# Designing a minibinder against an Actinomycetes globin

The target was a globin from Actinomycetes, or possibly one domain of it.

Target sequence: MYEAIGGEPALRELVDDFYAKVLADPLLRPVFVNFTEQHLDHVVVWLAEVFGGPARFTEQLGGHLHILQAHHDLGITEEQRARWAELMAESARVTLPADEHLQDSFNRYIRWGTEIARDVSAPGEPYPTEAGDVPRWEWP

Starting binder: SAADIRQDIRIIDRLYDLSKQIIAAGDDAEKREALAAEMEAAIEKLKDPSVKFHYRYLLKRLRRGDPGLEDIAEDQRYMLINWLRRQ

Co-folded model of the target and the binder:
């Protein structure tokens, strides 16, 4: 899937377009206004690994456990999750290949992944101390 | 081990079937909880920590009655089985 997307350059264009939309969105801006360029680079590296690209998130950025810990206690609401996924789908339509199967597969990952992030972030969830590997998303 | 992988794949197929049954139970709270208890017991038999993590959260969503979970359960089964086969 990574090669079909266009690799890291395409994912970087996607993430840049997406972040501009997030900063313009009244619901999401307060959550993301303090994100740095390094945070955006980490999102690109994460998505690259998830779609079958280089395992740089696992090897260099603390792997799946780190991402789960970063979401702990954020209290992500379903409204925020759905809006985040909607903006990501809009960015994918304009920056990724127009192929219907690719677009559908990407959006299914985003829904699946954002529901996990919402649930892990819920108040009262225990702080994560172990996790499996970074998920690998392969063309459902 | 290869035996653990094969066992986890069989359990995933069982968990997918239970997920569909919980969804199909609709507003029948007694049936939903009986099926959710079966699913919880099956999850605890999983060996792989990634697979177990993902099914614990899917069960929470199934207990809440979140909409659209059949597609999520199908996608998760496909992704996790293929990931295990590559181990």
């Amino acid at each position: 899937m990574y090669e079909a997307i266009g690799g890291e350059p395409a994912l970087r264009e996607l993430v840049d377009d997406f972040y501009a939309k997030v900063l313009a969105d009244p619901l999401l801006r307060p959550v993301f206004v303090n994100f740095t360029e390094q945070h955006l680079d980490h999102v690109v590296v994460w998505l690259a690994e998830v779609f079958g690209g280089p395992a740089r998130f696992t090897e260099q950025l603390g792997g799946h456990l780190h991402i789960l810990q970063a979401h702990h206690d954020l209290g992500i609401t379903e409204e925020q999750r759905a809006r985040w996924a909607e903006l990501m789908a809009e960015s994918a339509r304009v920056t990724l290949p127009a192929d219907e199967h690719l677009q559908d597969s990407f959006n299914r990952y985003i829904r699946w992944g954002t529901e996990i992030a919402r649930d892990v972030s819920a108040p009262g969830e225990p702080y994560p101390t172990e996790a499996g590997d970074v998920p690998r998303w392969e063309w459902p | 081990s290869a035996a653990d992988i094969r066992q986890d794949i069989r359990i995933i197929d069982r968990l997918y079937d239970l997920s569909k049954q919980i969804i199909a139970a609709g507003d029948d709270a007694e049936k939903r909880e009986a099926l959710a208890a079966e699913m919880e017991a099956a999850i605890e038999k999983l060996k792989d920590p990634s697979v177990k993590f993902h099914y614990r959260y899917l069960l929470k969503r199934l207990r809440r009655g979140d909409p659209g979970l059949e597609d999520i359960a199908e996608d998760q089964r496909y992704m996790l089985i293929n990931w295990l086969r590559r181990q």

Every structure and effect described here came from computational prediction, and none was measured.

## Binder helix 4 and the target's tail

The first step applied D75→W to the starting design, which served as the template. D75, on binder helix 4, had formed a salt bridge with the target's R108 and rested against W137. The variant was predicted to bind more weakly. The tryptophan reached the target's R108, W137 and P140, but the salt bridge was gone, as was a contact between binder W83 and target R136. The extra nonpolar surface apparently did not repay the lost charge pair.

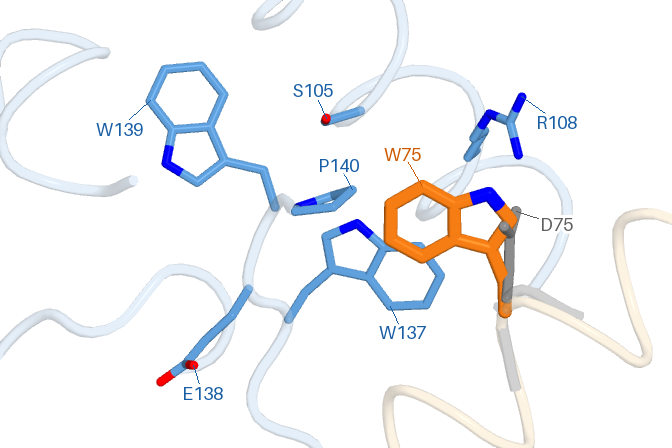
D75→W near target R108, W137 and P140, with the old side chain in gray, the new one in orange and target residues in blue. Dashes in these pictures mark polar contacts in a single prediction; only those that persist from model to model count as bonds in the text.

Step 2 combined Y78→I/R86→S on the same helix. Y78 had lain against W139 and P140 at the target's C-terminus, while R86 had paired with E138. Together the changes were expected to reduce affinity. Neither new residue kept a lasting contact with the target. Shorter side chains probably could not reach the tail, although the two losses could not be weighed separately.

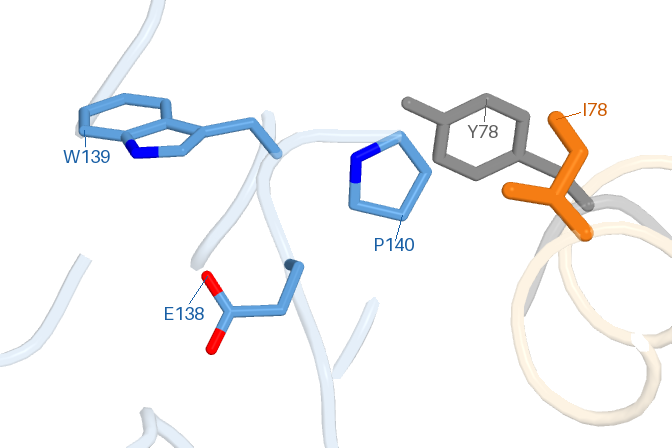
Y78→I beside target E138, W139 and P140.

## Along the target helix from R111 to V120

Step 3 brought R61→Y/R64→N to binder helix 3. R61 had formed salt bridges with the target's E115 and D119, and R64 a further one with D119, though both sat near the positively charged R118. Predicted binding was far weaker. The binder could no longer be placed reliably on the target. Removing both positive charges left this acidic patch without its partners, which plausibly outweighed any relief from repulsion by R118.

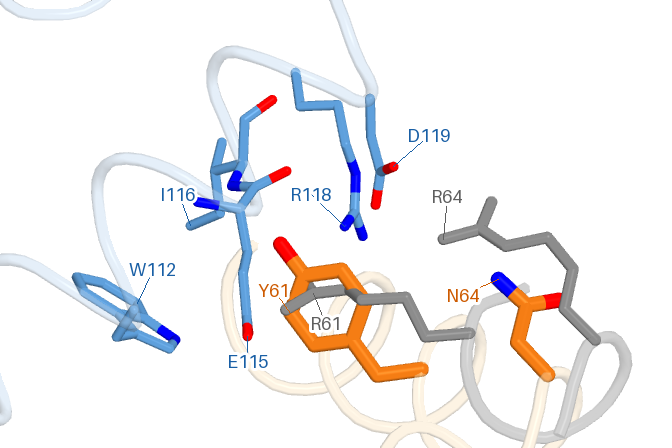
R61→Y/R64→N facing target E115, R118 and D119.

Next came I72→W, at a helix 4 position that had nestled against the target's R111 and W112. This was predicted to be severely damaging, and no dependable bound arrangement emerged. A compact, branched isoleucine suited the space beside those two large side chains, whereas a tryptophan may have been too bulky to let the helices meet.

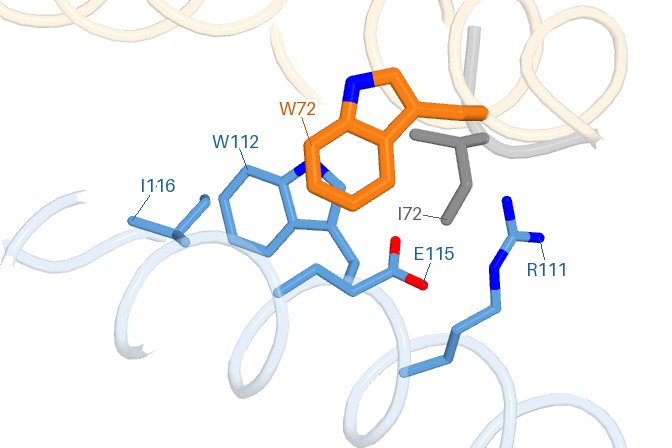
I72→W next to target R111, W112, E115 and I116.

Step 5 changed one of the helix 3 arginines alone, with R64→M. The arginine had bridged to the target's D119 while lying close to R118. The change was expected to reduce affinity. Methionine found no stable partner, and two distant contacts also disappeared: binder S50's hydrogen bond to the backbone of target D133, and binder W83's contact with R136. This suggested that the attraction to D119 was worth having despite the like charge nearby.

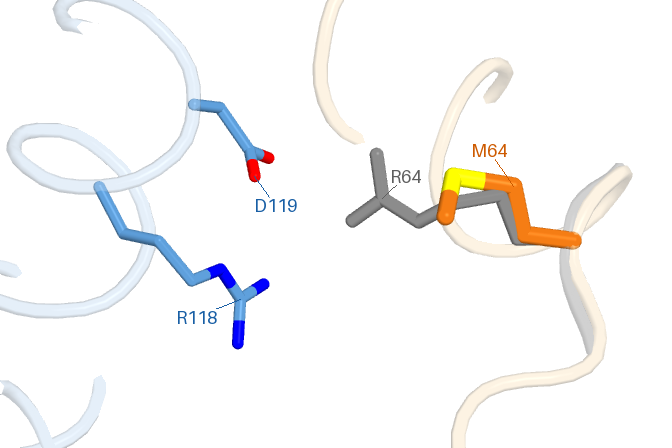
R64→M opposite target R118 and D119.

In step 6 the change was Y57→H. From helix 3, the tyrosine had covered the target's D119 and V120 and hydrogen-bonded to E125 in the loop beyond. The variant was predicted to bind much more weakly, and its position on the target became uncertain. Histidine also offers a ring and hydrogen bonding, but it is shorter and more polar, and probably could not cover V120 while reaching E125.

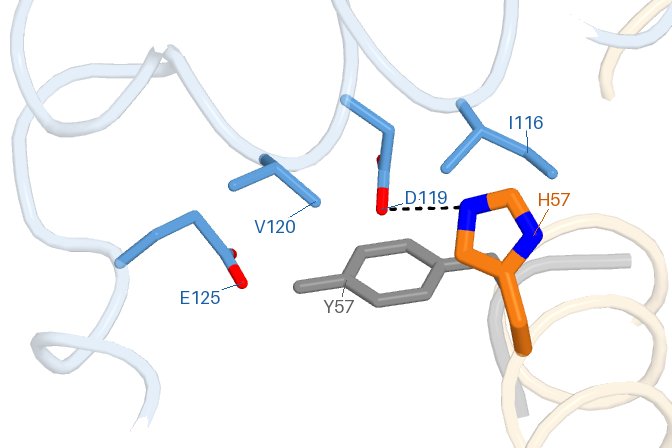
Y57→H among target I116, D119, V120 and E125.

## Around W112 and the patches on either side

Step 7 placed Q76→F/M79→W in the middle of helix 4. Q76 had hydrogen-bonded to the target's W112, and M79 had touched both W112 and W137. The pair was predicted to be highly damaging. F76 still met W112, without the hydrogen bond, while W79 touched only W137. Two rigid rings seemed a poor substitute for a polar partner and a flexible chain that spanned both tryptophans, but either change could have been mainly responsible.

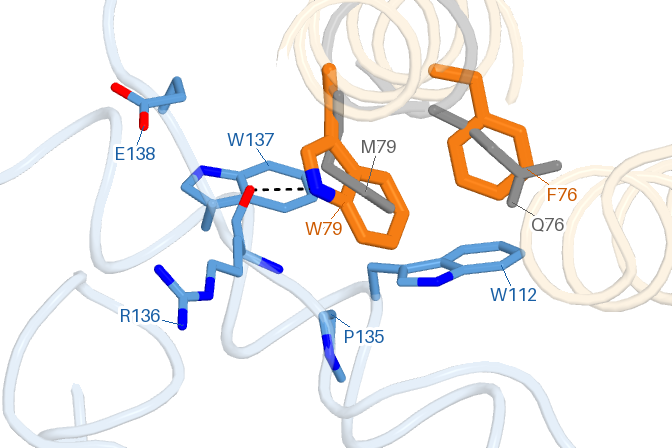
Q76→F/M79→W by target W112, P135, R136 and W137.

Step 8 moved to the binder's C-terminus with R86→F/Q87→M. R86 had leaned on the target's E138 and formed a salt bridge with it, whereas Q87 had only grazed D133. Predicted binding fell sharply. Neither replacement stayed in contact with the target. Nonpolar side chains had little to offer these acidic residues, and the lost salt bridge was a likely contributor, though it was not tested alone.

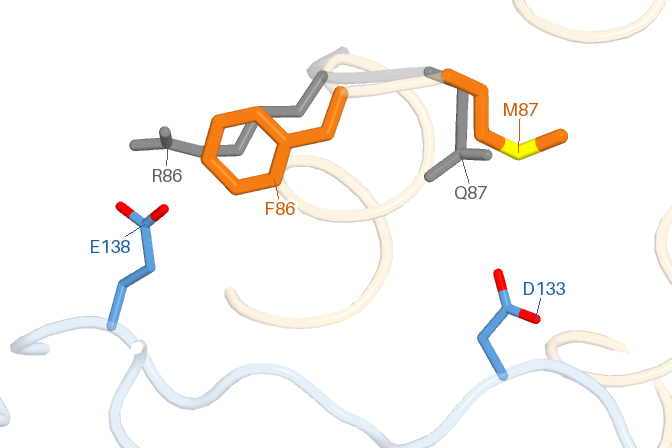
R86→F/Q87→M near target D133 and E138.

Step 9 altered both binding helices through F53→H/D75→E. F53 had sat against the target's H64, L68 and I116, and D75 had paired with R108 beside W137. The combination was expected to reduce affinity greatly, and it yielded no trustworthy complex. Histidine brought polarity to a largely nonpolar patch, while glutamate kept the charge but held it farther out. Either could have disturbed the fit.

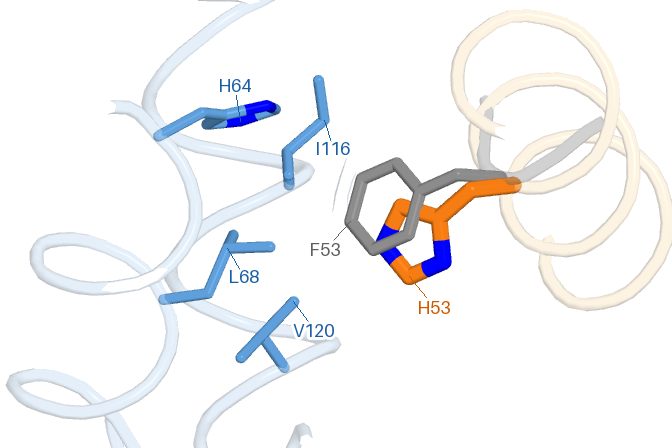
F53→H, with the variant overlaid on the template's pose, near target H64, L68, I116 and V120.

Step 10 was H54→I, at a helix 3 residue that had rested on the target's W112. The variant was predicted to bind more tightly and became the new template. Isoleucine kept the W112 contact, and others appeared elsewhere: binder P49 met target G132, L80 met P135, and W83 met V134. Binder D75 lost touch with W137. A branched hydrocarbon probably suited the tryptophan's surface better than a polar ring, letting the binder settle against the target's long C-terminal loop.

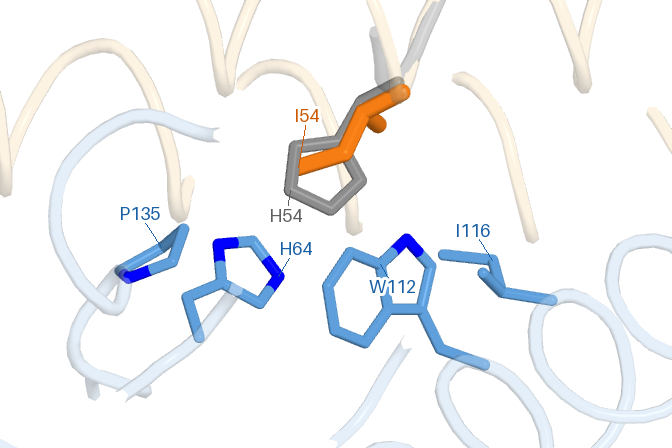
H54→I with target H64, W112, I116 and P135.

## The charged rim

Step 11 added K60→Y/R86→K to the template that now carried I54. Binder K60 had formed a salt bridge with the target's E125, and R86 another with E138. Predicted binding was far weaker, with no well-defined placement of the binder. Lysine preserved the charge at 86, whereas tyrosine removed it at 60. That made the E125 pair the likelier source of trouble, although this step could not separate the two.

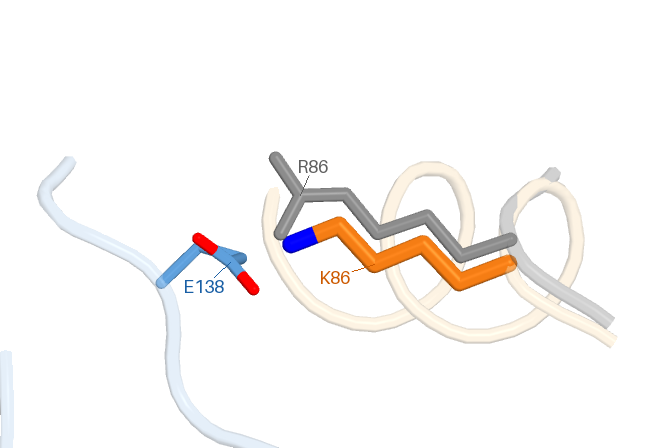
R86→K beside target E138, with the variant overlaid on the template's pose.

Step 12 returned to position 57 with Y57→M. In this template the tyrosine had lain across the target's D119, V120 and E125, still hydrogen-bonding to E125. The change was predicted to be severely damaging and left the binding mode unresolved. Methionine offered nonpolar surface but neither a flat ring nor a hydroxyl. Taken with the histidine result, this suggested that the site depended on tyrosine's combination of shape, reach and hydrogen bonding.

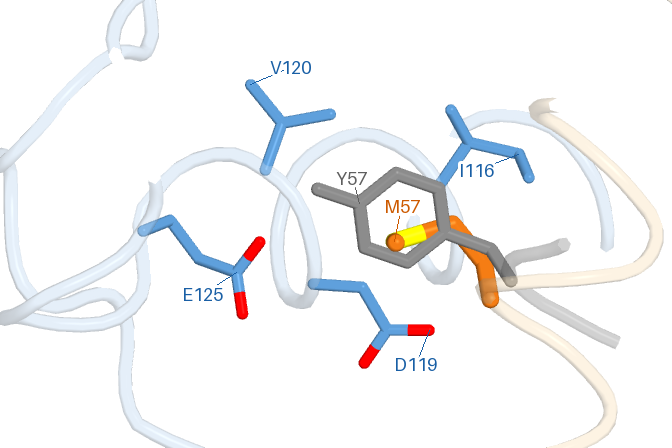
Y57→M among target I116, D119, V120 and E125.

Step 13 introduced N82→H on helix 4, where the asparagine had merely brushed the target's E138. The change was predicted to be tolerated, leaving binding about the same, and it was not carried forward. Histidine made equally faint contact with E138. The position seemed too peripheral for a swap between polar residues to matter.

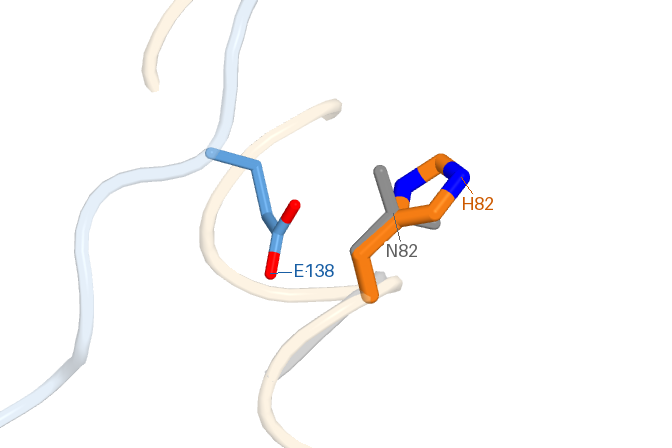
N82→H near target E138.

In step 14, R64→Y/D75→R changed two charged positions. R64 had paired with the target's D119, close to R118, and D75 with R108. The variant was predicted to bind far more weakly, and no convincing docked structure was found. One change removed a positive charge from an acidic partner, and the other set an arginine opposite an arginine. Their shares were unknown, but the result agreed with the earlier single changes, in which giving up either salt bridge had weakened predicted binding.

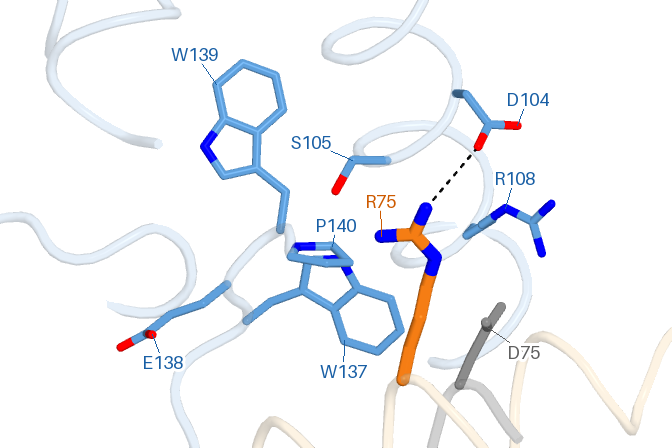
D75→R facing target R108, with D104, S105 and W137 nearby.

## Contacts with the target's long loop and neighboring helices

Step 15 paired F53→V/R86→K. In the template, F53 had touched the target's L68 and V120, while R86 had lain against E138 in a salt bridge. The pair was expected to enhance affinity, and this variant took over as the template. V53 only skimmed L68 and E130, and K86 kept the salt bridge. Meanwhile binder P49 gained contacts with the target's E130 and A131.

A smaller nonpolar residue at 53 may have let the start of helix 3 approach that loop, although neither change was isolated. Since K86 was evidently acceptable here, the result also cast more suspicion on K60→Y in step 11.

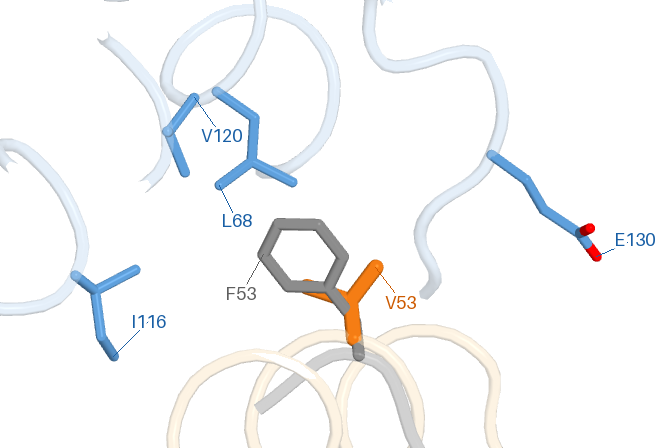
F53→V near target L68, I116, V120 and E130.

Step 16 made the change L80→V in the template bearing V53, I54 and K86. The leucine, on helix 4, had rested against the target's P135. The variant was predicted to bind much more weakly. Valine lost hold of the target, and binder P49 and S50 parted from E130 and P135, respectively. Binder R61 also lost its salt bridge to E115, while R56 gained one to E130. Valine was probably too short to reach the proline, and the scattered effects suggested a shift across the interface.

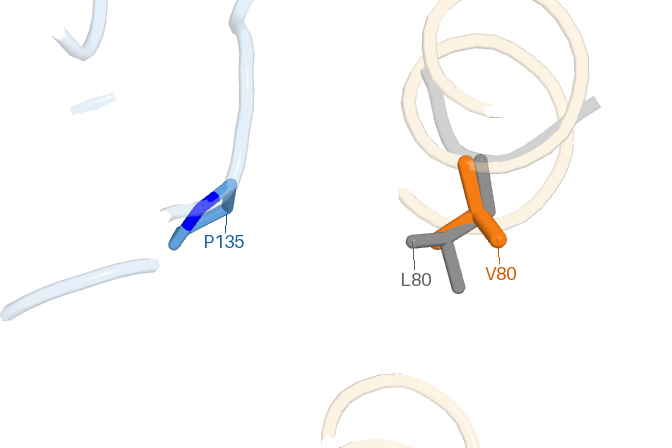
L80→V opposite target P135.

Step 17 was M79→A. The methionine had reached the target's W112, R136 and W137, linking a helix to the tail. This was predicted to be highly damaging. Alanine retained only W137, and binder I72 and L80 lost their contacts with E115 and P135. Added contacts from binder Q76 to W112 and from K86 to E138 did not compensate. Like tryptophan earlier, alanine failed to touch W112, suggesting that methionine's length and flexibility together suited this gap.

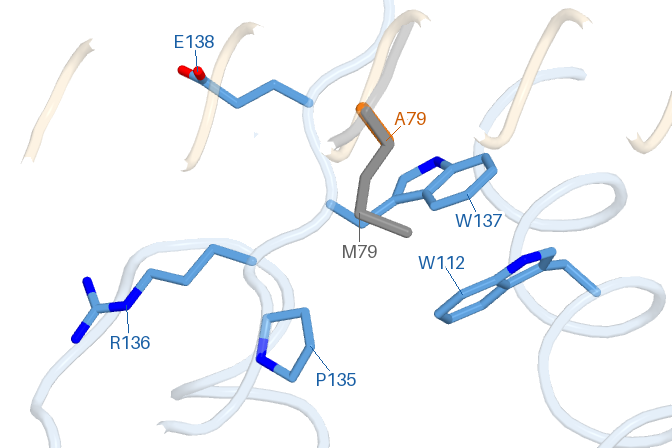
M79→A between target W112 and the stretch from P135 to E138.

Step 18 combined Y57→D/Y78→F. Y57 had covered the target's D119, V120 and E125, with a hydrogen bond to E125. Y78 had lain on W139 and P140 and hydrogen-bonded to the backbone of W139. Predicted binding was far weaker, and the binder's location was again in doubt. Aspartate put a negative charge between two acidic residues, and phenylalanine lacked the hydroxyl for the backbone bond. The earlier results at 57 made aspartate a plausible cause, leaving the effect of F78 unknown.

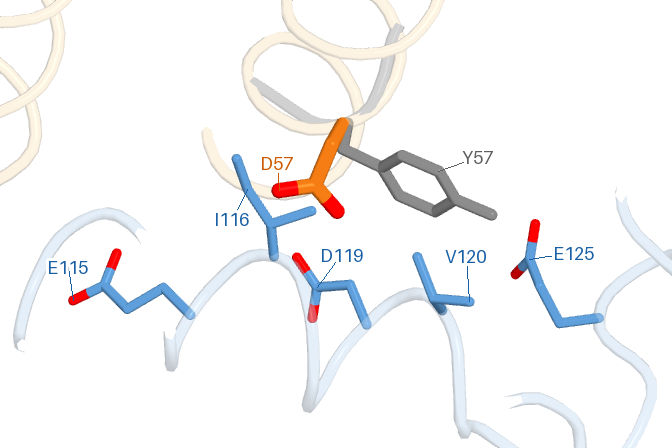
Y57→D, with the variant overlaid on the template's pose, near target E115, D119, V120 and E125.

## What this target wants from a binder

The best design overall was the template from step 15, carrying F53→V/H54→I/R86→K. It was predicted to bind more tightly than the starting design, with a confidently modelled interface.

Final binder: SAADIRQDIRIIDRLYDLSKQIIAAGDDAEKREALAAEMEAAIEKLKDPSVKVIYRYLLKRLRRGDPGLEDIAEDQRYMLINWLRKQ

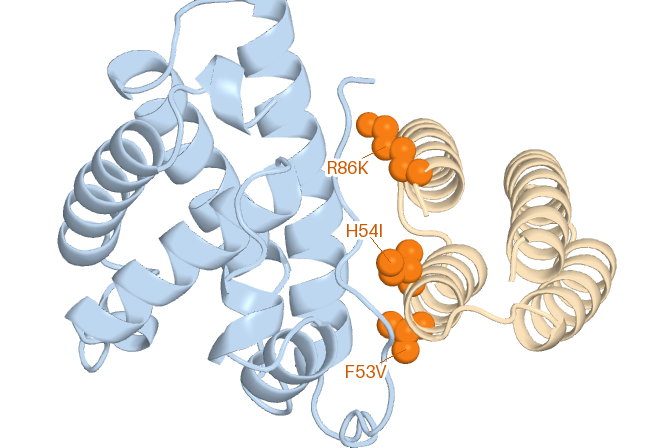
The final complex, with the target in pale blue, the binder in pale orange and the side chains that differ from the start as orange spheres.

The predictions favored a closely fitted nonpolar center around the target's W112. The binder supplied it with branched isoleucines at 54 and 72 and a long, flexible methionine at 79, beside a hydrogen-bonding Q76. L80 and W83 extended this surface to the loop around target P135. A small nonpolar residue at 53 accompanied broader contact between binder P49 and that loop, though it was tested only alongside K86.

Around this center, the predictions favored tyrosine at 57, spanning the target's V120 and E125, and matched charges. Binder K60 faced E125, R61 and R64 faced the E115 and D119 patch, and lysine or arginine at 86 faced E138. Acidic D75 answered the target's R108. Y78 held the tail at W139 and P140, although its evidence, like that for 60, 61, 76 and 86, came only from paired changes.

The predictions argued against trading salt bridges for uncharged bulk, crowding W112 with large rings, shortening the side chains at 79 or 80, and replacing Y57.